The target was the DUF2987 domain-containing protein of Pseudoalteromonas xiamenensis.

Target sequence: MKSSIIGLSLMVLAPIANASEFVVSYDGFYDRLKVMDKGQYEYAQINFYLVDSVTLKPCEIRSGKLITENNSLPLSYTENAQLLLPLDKQLDADKAVIVVEPQNPAHECQLKMQMEAPSIKLKQLNTAVVKQVNDEFDDLLTNLSGFFIGKLLSFLLPSQKGIQIEFEDEVDIPGALCESKTCKISMENNFDLNALKNAEVEIKNIVPWIAN

Starting binder sequence: MFEKAFEEGLEFLRSKGIDVDFAKKNLPKVVKSEEDREEFLKDLKMLSSEPLSKEIENSLAFIKAFLVGQRQ

All structures and changes in binding were computed predictions, not measurements.

The first variant introduced F22Y/E39T/E55D into the starting binder, the initial baseline. Loop residue F22 lay against target N212 and hydrogen-bonded to it through the backbone, E39 (helix 3) touched target K151, and E55 (helix 4) grazed target F147. In this model, the mutations appeared to leave binding no better or worse, and the baseline was kept. Y22 met target P158 and hydrogen-bonded to N212, T39 retained target K151, and D55 sat near target D31, where repulsion may have offset any gain.

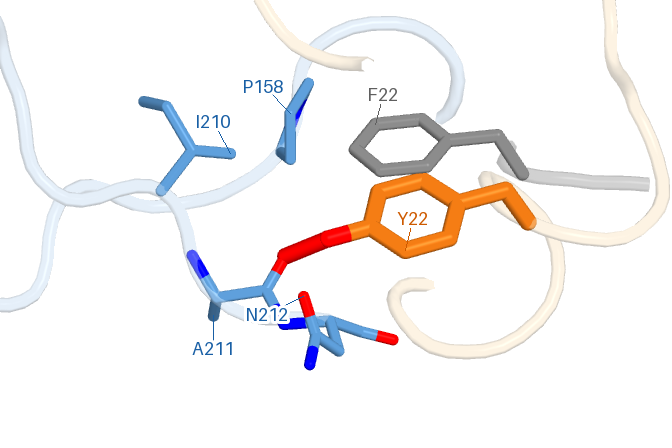
F22Y near target P158, I210 and N212, with the old side chain gray, the new one orange and target residues blue. The close-ups each come from a single predicted structure, whose polar contacts are dashed; the text counts only contacts that most of the models share.

G9L/F22N changed G9 (helix 1), which had no stable target contact, and F22, which rested on target N212. The predicted result was improved binding, and this variant became the baseline. L9 packed against target L152 and F155, while N22 only skimmed the target. Binder F6 gained contact with target F155, and binder L13 and V20 with target L156. Better burial of this hydrophobic patch probably outweighed the contacts lost from the loop and helix 2.

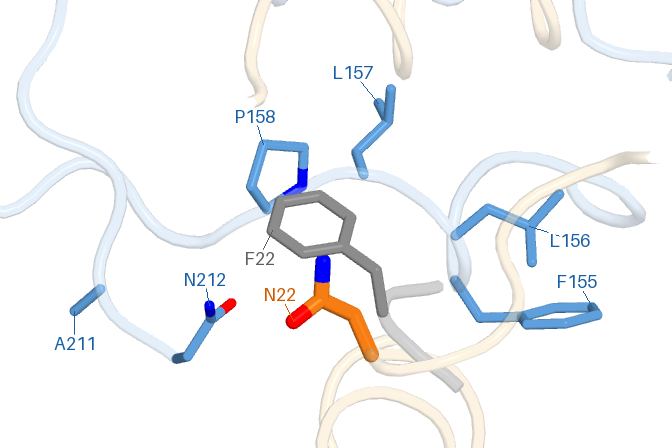
F22N near target F155–P158 and N212, with the old binder superimposed on the new pose.

In L27F/E39V/F62W, L27 (helix 2) and E39 had only brushed target F155 and K151, respectively, whereas F62 (helix 4) had sat against target G28, F29, R32 and F48. Predicted binding went down, and the baseline stood. F27 engaged target F155, V39 made no lasting contact, and W62 additionally reached target L111 and M113. Binder V30, L44 and M46 lost contacts, suggesting that the larger rings disturbed the fit elsewhere.

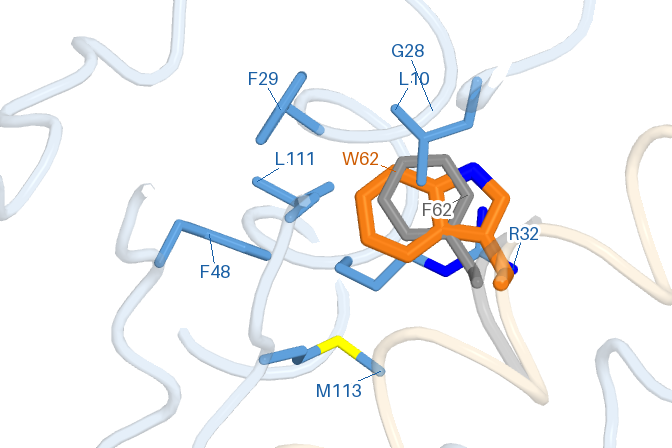
F62W among target G28, F29, R32, F48, L111 and M113.

L13A/F66Y altered L13 (helix 1), which covered target L153, F155 and L156, and F66 (helix 4), which contacted target M113, L141 and L157. The variant was predicted to bind worse and was dropped. A13 kept only target L156, while Y66 added target M115. Reduced hydrophobic cover, or a hydroxyl in nonpolar surroundings, could account for the decline.

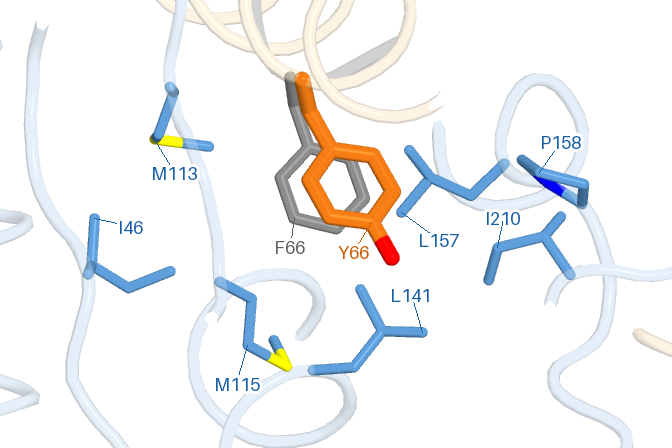
F66Y beside target M113, M115, L141 and L157.

L13V/K29E/I63S replaced the same L13, along with K29 (helix 2), marginally touching target S159, and I63 (helix 4), lying on target F148 and L153. In the model, these mutations appeared to weaken binding, and they were not kept. V13 barely reached the target, E29 had no stable contact, and S63 retained only target F148. The shorter side chains at 13 and 63 probably left hydrophobic surface uncovered.

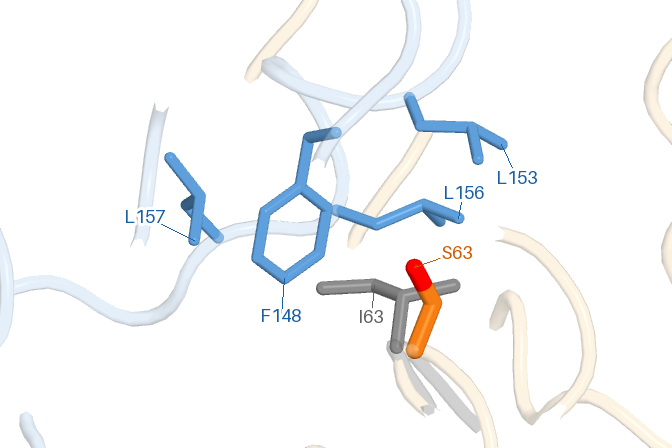
I63S beside target F148, L153, L156 and L157.

Before L47H/K54Y/L60F, L47 (helix 3) rested on target L152, K54 (helix 4) formed a salt bridge with target D27, and L60 (helix 4) grazed target L153. The computed outcome was far poorer binding, leaving the baseline unchanged. H47 disengaged, Y54 could not supply the salt bridge, and F60 met target L156. The pose shifted, and binder L9 left target L152 and F155, so both charge pairing and hydrophobic packing may have suffered.

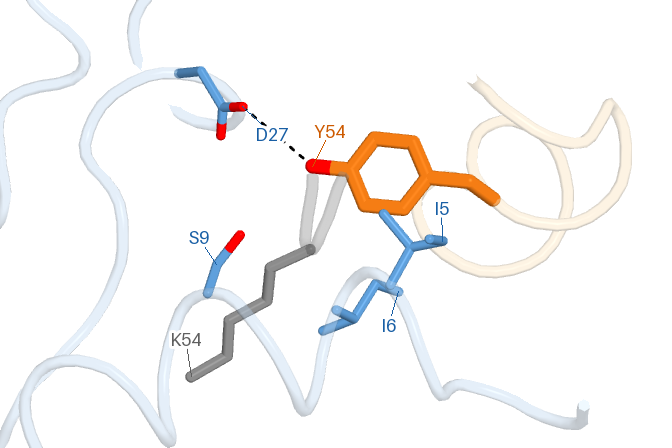
K54Y near target I5, I6, S9 and D27, with the old binder superimposed on the new pose.

V30I/D36W changed V30 (helix 2), in contact with target K151 and F155, and D36 (helix 3), salt-bridged to target K151. Modelled binding fell, and the variant was set aside. I30 kept only target F155, which W36 scarcely touched. Loss of the salt bridge, and of packing by binder N26, F40 and L44, was a plausible cause.

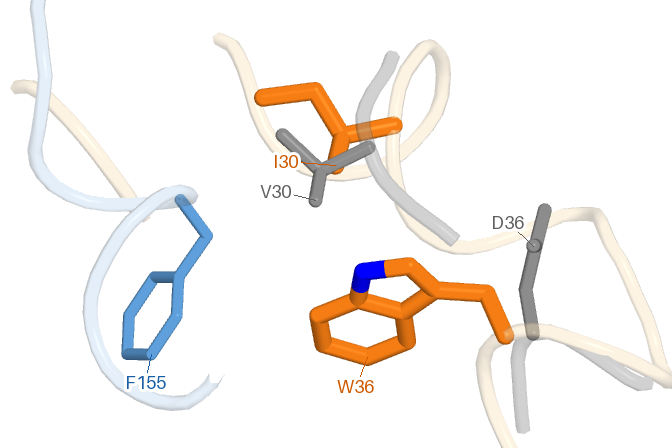
V30I/D36W near target F155, with the old binder superimposed on the new pose.

D43N/F66L replaced D43 (helix 3), which lay against target L152, and F66, which lay against target M113, L141 and L157. This variant was predicted to bind better and became the baseline. N43 kept target L152 and hydrogen-bonded to the backbone of target G150. L66 contacted target M113, and binder L67 gained target L157, although the salt bridge from binder D36 was lost. A neutral amide may have suited this nonpolar surface better than a carboxylate, and the smaller leucine may have let helix 4 settle.

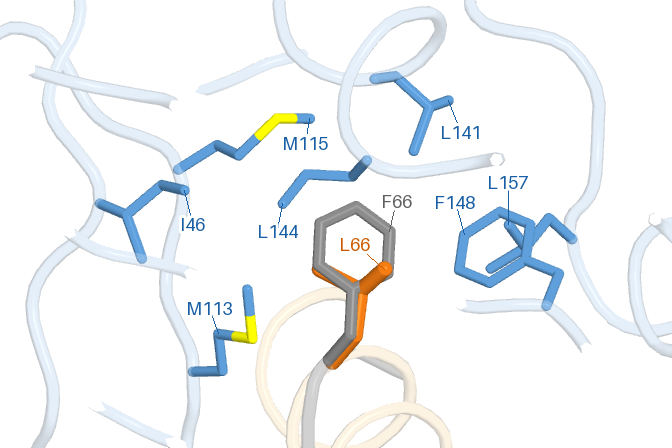
F66L beside target M113, L141, F148 and L157.

In K24R/M46L/S59A, K24 (helix 2) had lacked a stable contact, M46 (helix 3) had touched target I149, and S59 (helix 4) had touched target I149 and hydrogen-bonded to the target F147 backbone. In the model, the mutations appeared to strengthen binding, and all were carried into the baseline. R24 remained free, while L46 and A59 both packed against target I149. The contacts did not explain the gain, which came despite the lost hydrogen bond.

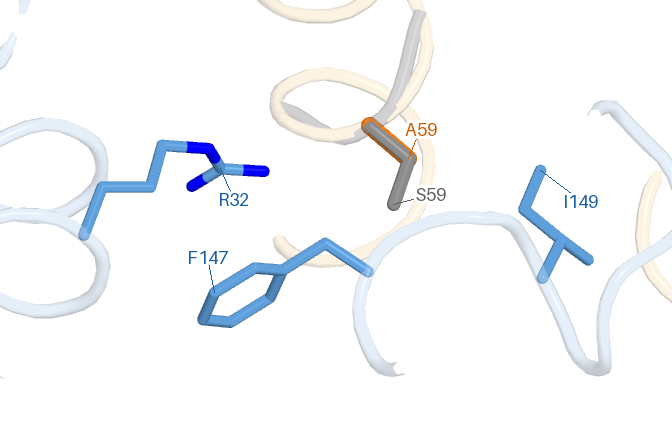
S59A beside target R32, F147 and I149.

F62W/L66F enlarged F62, seated among target G28, F29, R32, F48, L111 and M113, and L66, now touching target M113, F148 and L157. The prediction was much poorer binding, and the baseline was retained. W62 kept the same partners, and F66 spread to target M115, L141, L144 and P158 while leaving F148. Binder L9, L27 and V30 lost contacts, suggesting that extra bulk on helix 4 loosened helices 1 and 2 from the target.

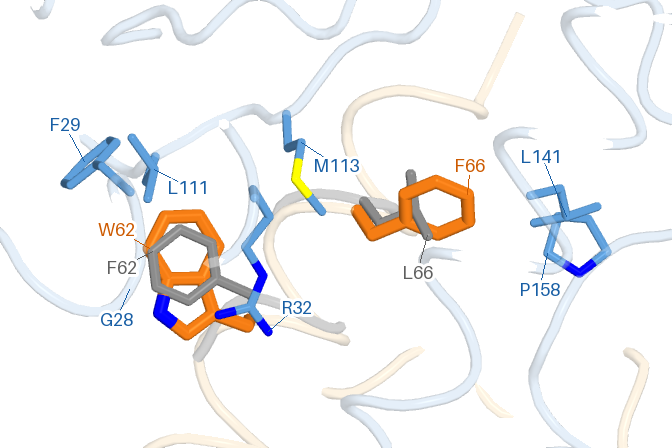
F62W/L66F among target F29, R32, L111, M113, L141 and P158.

L46E/A59L altered two residues that packed against target I149. Predicted binding dropped sharply, and neither mutation was kept. E46 lost its contact, as might be expected of a charge facing isoleucine. L59 added target F147, but binder V30, K54 and I63 lost packing, perhaps because position 59 had little room for leucine.

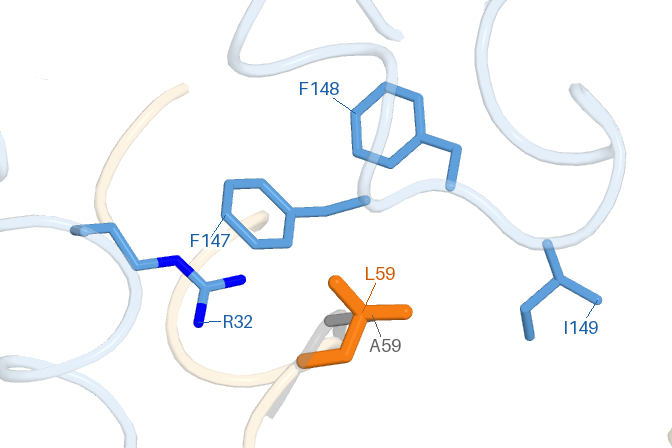
A59L beside target R32, F147, F148 and I149.

V30I/F40L/F62L changed V30, on target S154 and F155; F40 (helix 3), on target L152 and F155; and F62, in its pocket by target F29 and F48. The variant was predicted to bind far worse and was discarded. I30 added target K151, but L40 merely grazed target L152, and L62 lost target F29, F48 and L111. Leucine was probably too small to replace one or both rings.

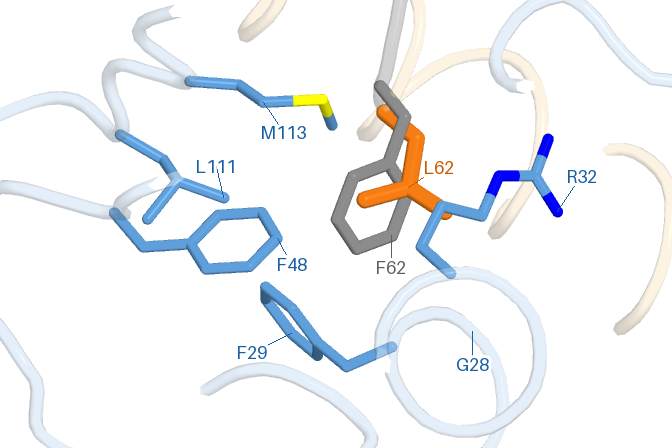
F62L among target G28, F29, R32, F48, L111 and M113.

K64H/L66M replaced K64 (helix 4), lightly touching target Q110, and L66, on target M113, F148 and L157. In the model, the pair appeared to leave the binder worse at binding, so the baseline stood. H64 hydrogen-bonded to target Q110, M66 exchanged target F148 for L141, and binder L13 exchanged target F155 for L153. These exchanges offered no clear explanation.

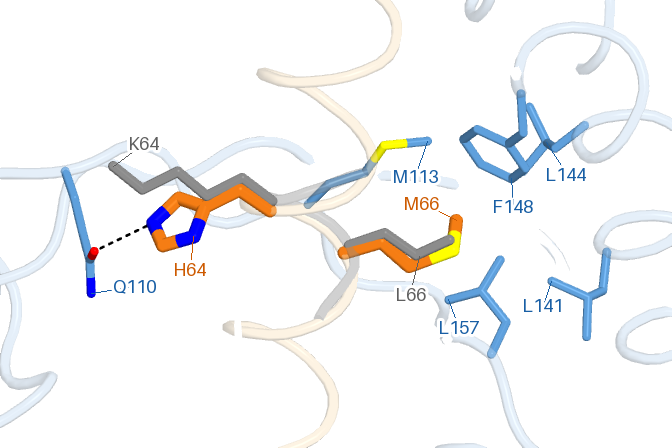
K64H/L66M near target Q110, M113, L141, F148 and L157.

A65W/L67F altered helix 4, where A65 lay along target L111, K112 and M113, sharing a backbone hydrogen bond with M113, and L67 touched target L156 and L157. The computed result was far poorer binding, and the variant was rejected. W65 kept the hydrogen bond but packed against target V24, F29 and L111, while F67 retained only target L156. Binder F62 lost target L111, suggesting that tryptophan intruded on its pocket.

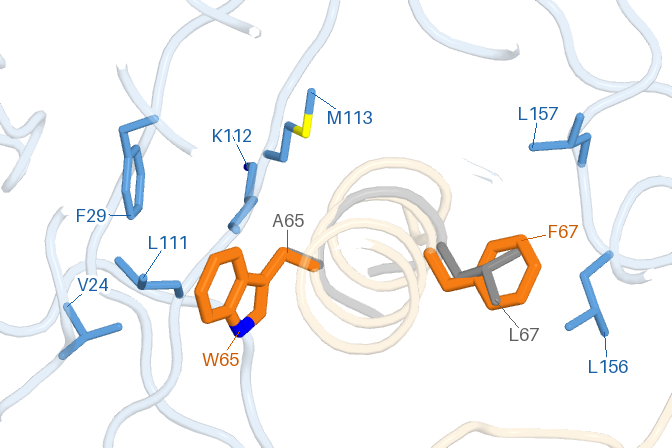
A65W/L67F near target V24, F29, L111, M113, L156 and L157.

Before L47M/K54Q/G69P, L47 touched target L152, K54 contacted target D27 and hydrogen-bonded to target S25, and the backbone of G69 (helix 4) hydrogen-bonded to target Q114. Modelled binding fell steeply, and the baseline was kept. M47 moved to target F148, Q54 hardly reached target D27, and P69 touched target L56 without the former hydrogen bond. Binder L10, L13 and L27 all lost target F155. Proline, which lacks a backbone NH, may have distorted the helix end, although removing the charge at 54 could also have contributed.

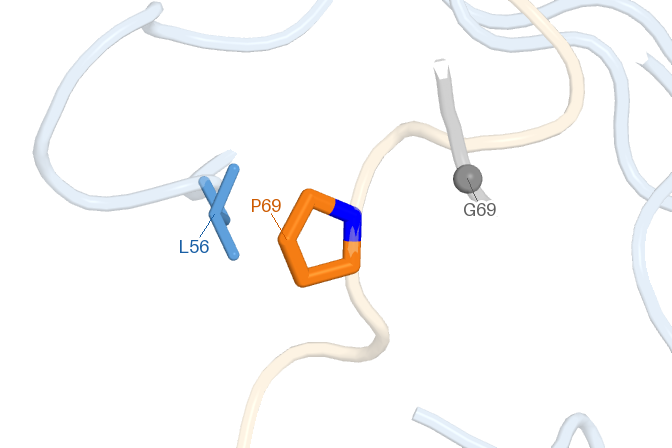
G69P beside target L56, with the old binder superimposed on the new pose.

L10M/F62T changed L10 (helix 1), which rested on target F155, and F62, which filled the pocket by target F29 and F48. The variant was predicted to bind far worse and was not retained. It could not be placed reliably on the target, so new contacts were unknown. A small, polar threonine would probably have left the pocket underfilled.

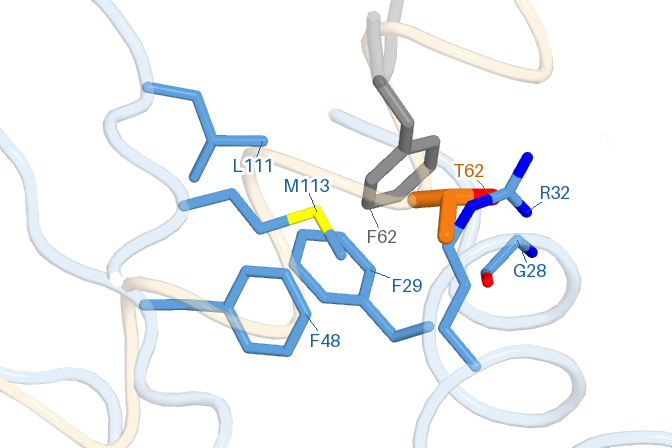
F62T among target F29, R32, F48, L111 and M113, with the variant superimposed on the baseline pose.

N26I/L67I replaced N26 (helix 2), which hydrogen-bonded to the backbone of target F155 and L157, and L67, on target L156 and L157. In the model, the mutations appeared to weaken binding greatly, and they were dropped. No dependable binding geometry emerged. Isoleucine cannot make the amide's hydrogen bonds and suits helices less than leucine does, either of which may have mattered.

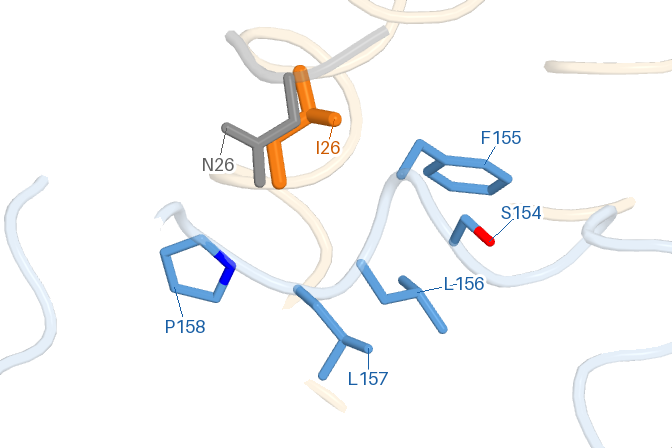
N26I near target S154–P158, with the variant superimposed on the baseline pose.

N26V/G69Y changed the same backbone-bonding N26, together with G69, the partner of target Q114. The predicted outcome was far poorer binding, and the baseline stood. The binder's placement was too uncertain to assign contacts. Loss of the amide was again a possible cause, as was crowding of the target strand by tyrosine.

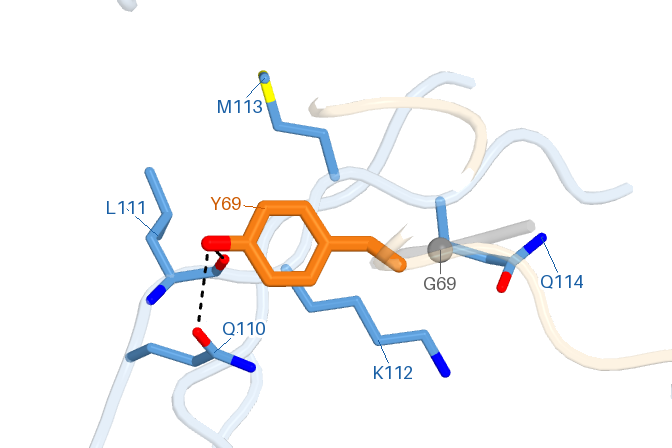
G69Y beside target Q110–Q114.

The best design overall carried G9L/F22N/K24R/D43N/M46L/S59A/F66L. It had a confidently modelled interface and was predicted to bind far better than the starting binder.

Final binder sequence: MFEKAFEELLEFLRSKGIDVDNARKNLPKVVKSEEDREEFLKNLKLLSSEPLSKEIENALAFIKALLVGQRQ

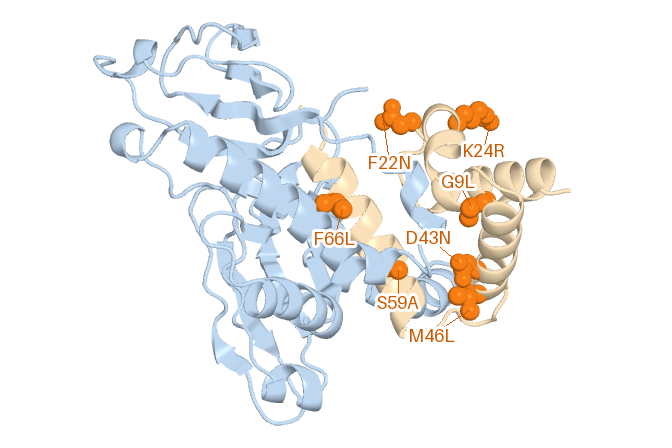
The final complex, with the target pale blue, the binder pale orange and side chains that differ from the start shown as orange spheres.

Because mutations were always combined, preferences at single positions remained inferences. The predictions favored broad hydrophobic cover of target I149, L152, F155 and L156, supplied by binder F6, L9, L10, L13, V30, F40, L46 and L47, among others. On helix 4, they favored phenylalanine at 62 in the pocket by target F29 and F48, small residues at 59, 65 and 69, and aliphatic I63, L66 and L67 around target L157. The favored polar residues were binder N26 against the target backbone, neutral N43, and K54 near target D27, alongside backbone hydrogen bonds from binder A65 and G69 to target M113 and Q114. The predictions argued against shortening binder L13 or I63, placing charged or polar residues at 46 or 47, replacing N26 or F62, and adding bulk along helix 4, where new local contacts often came with losses elsewhere.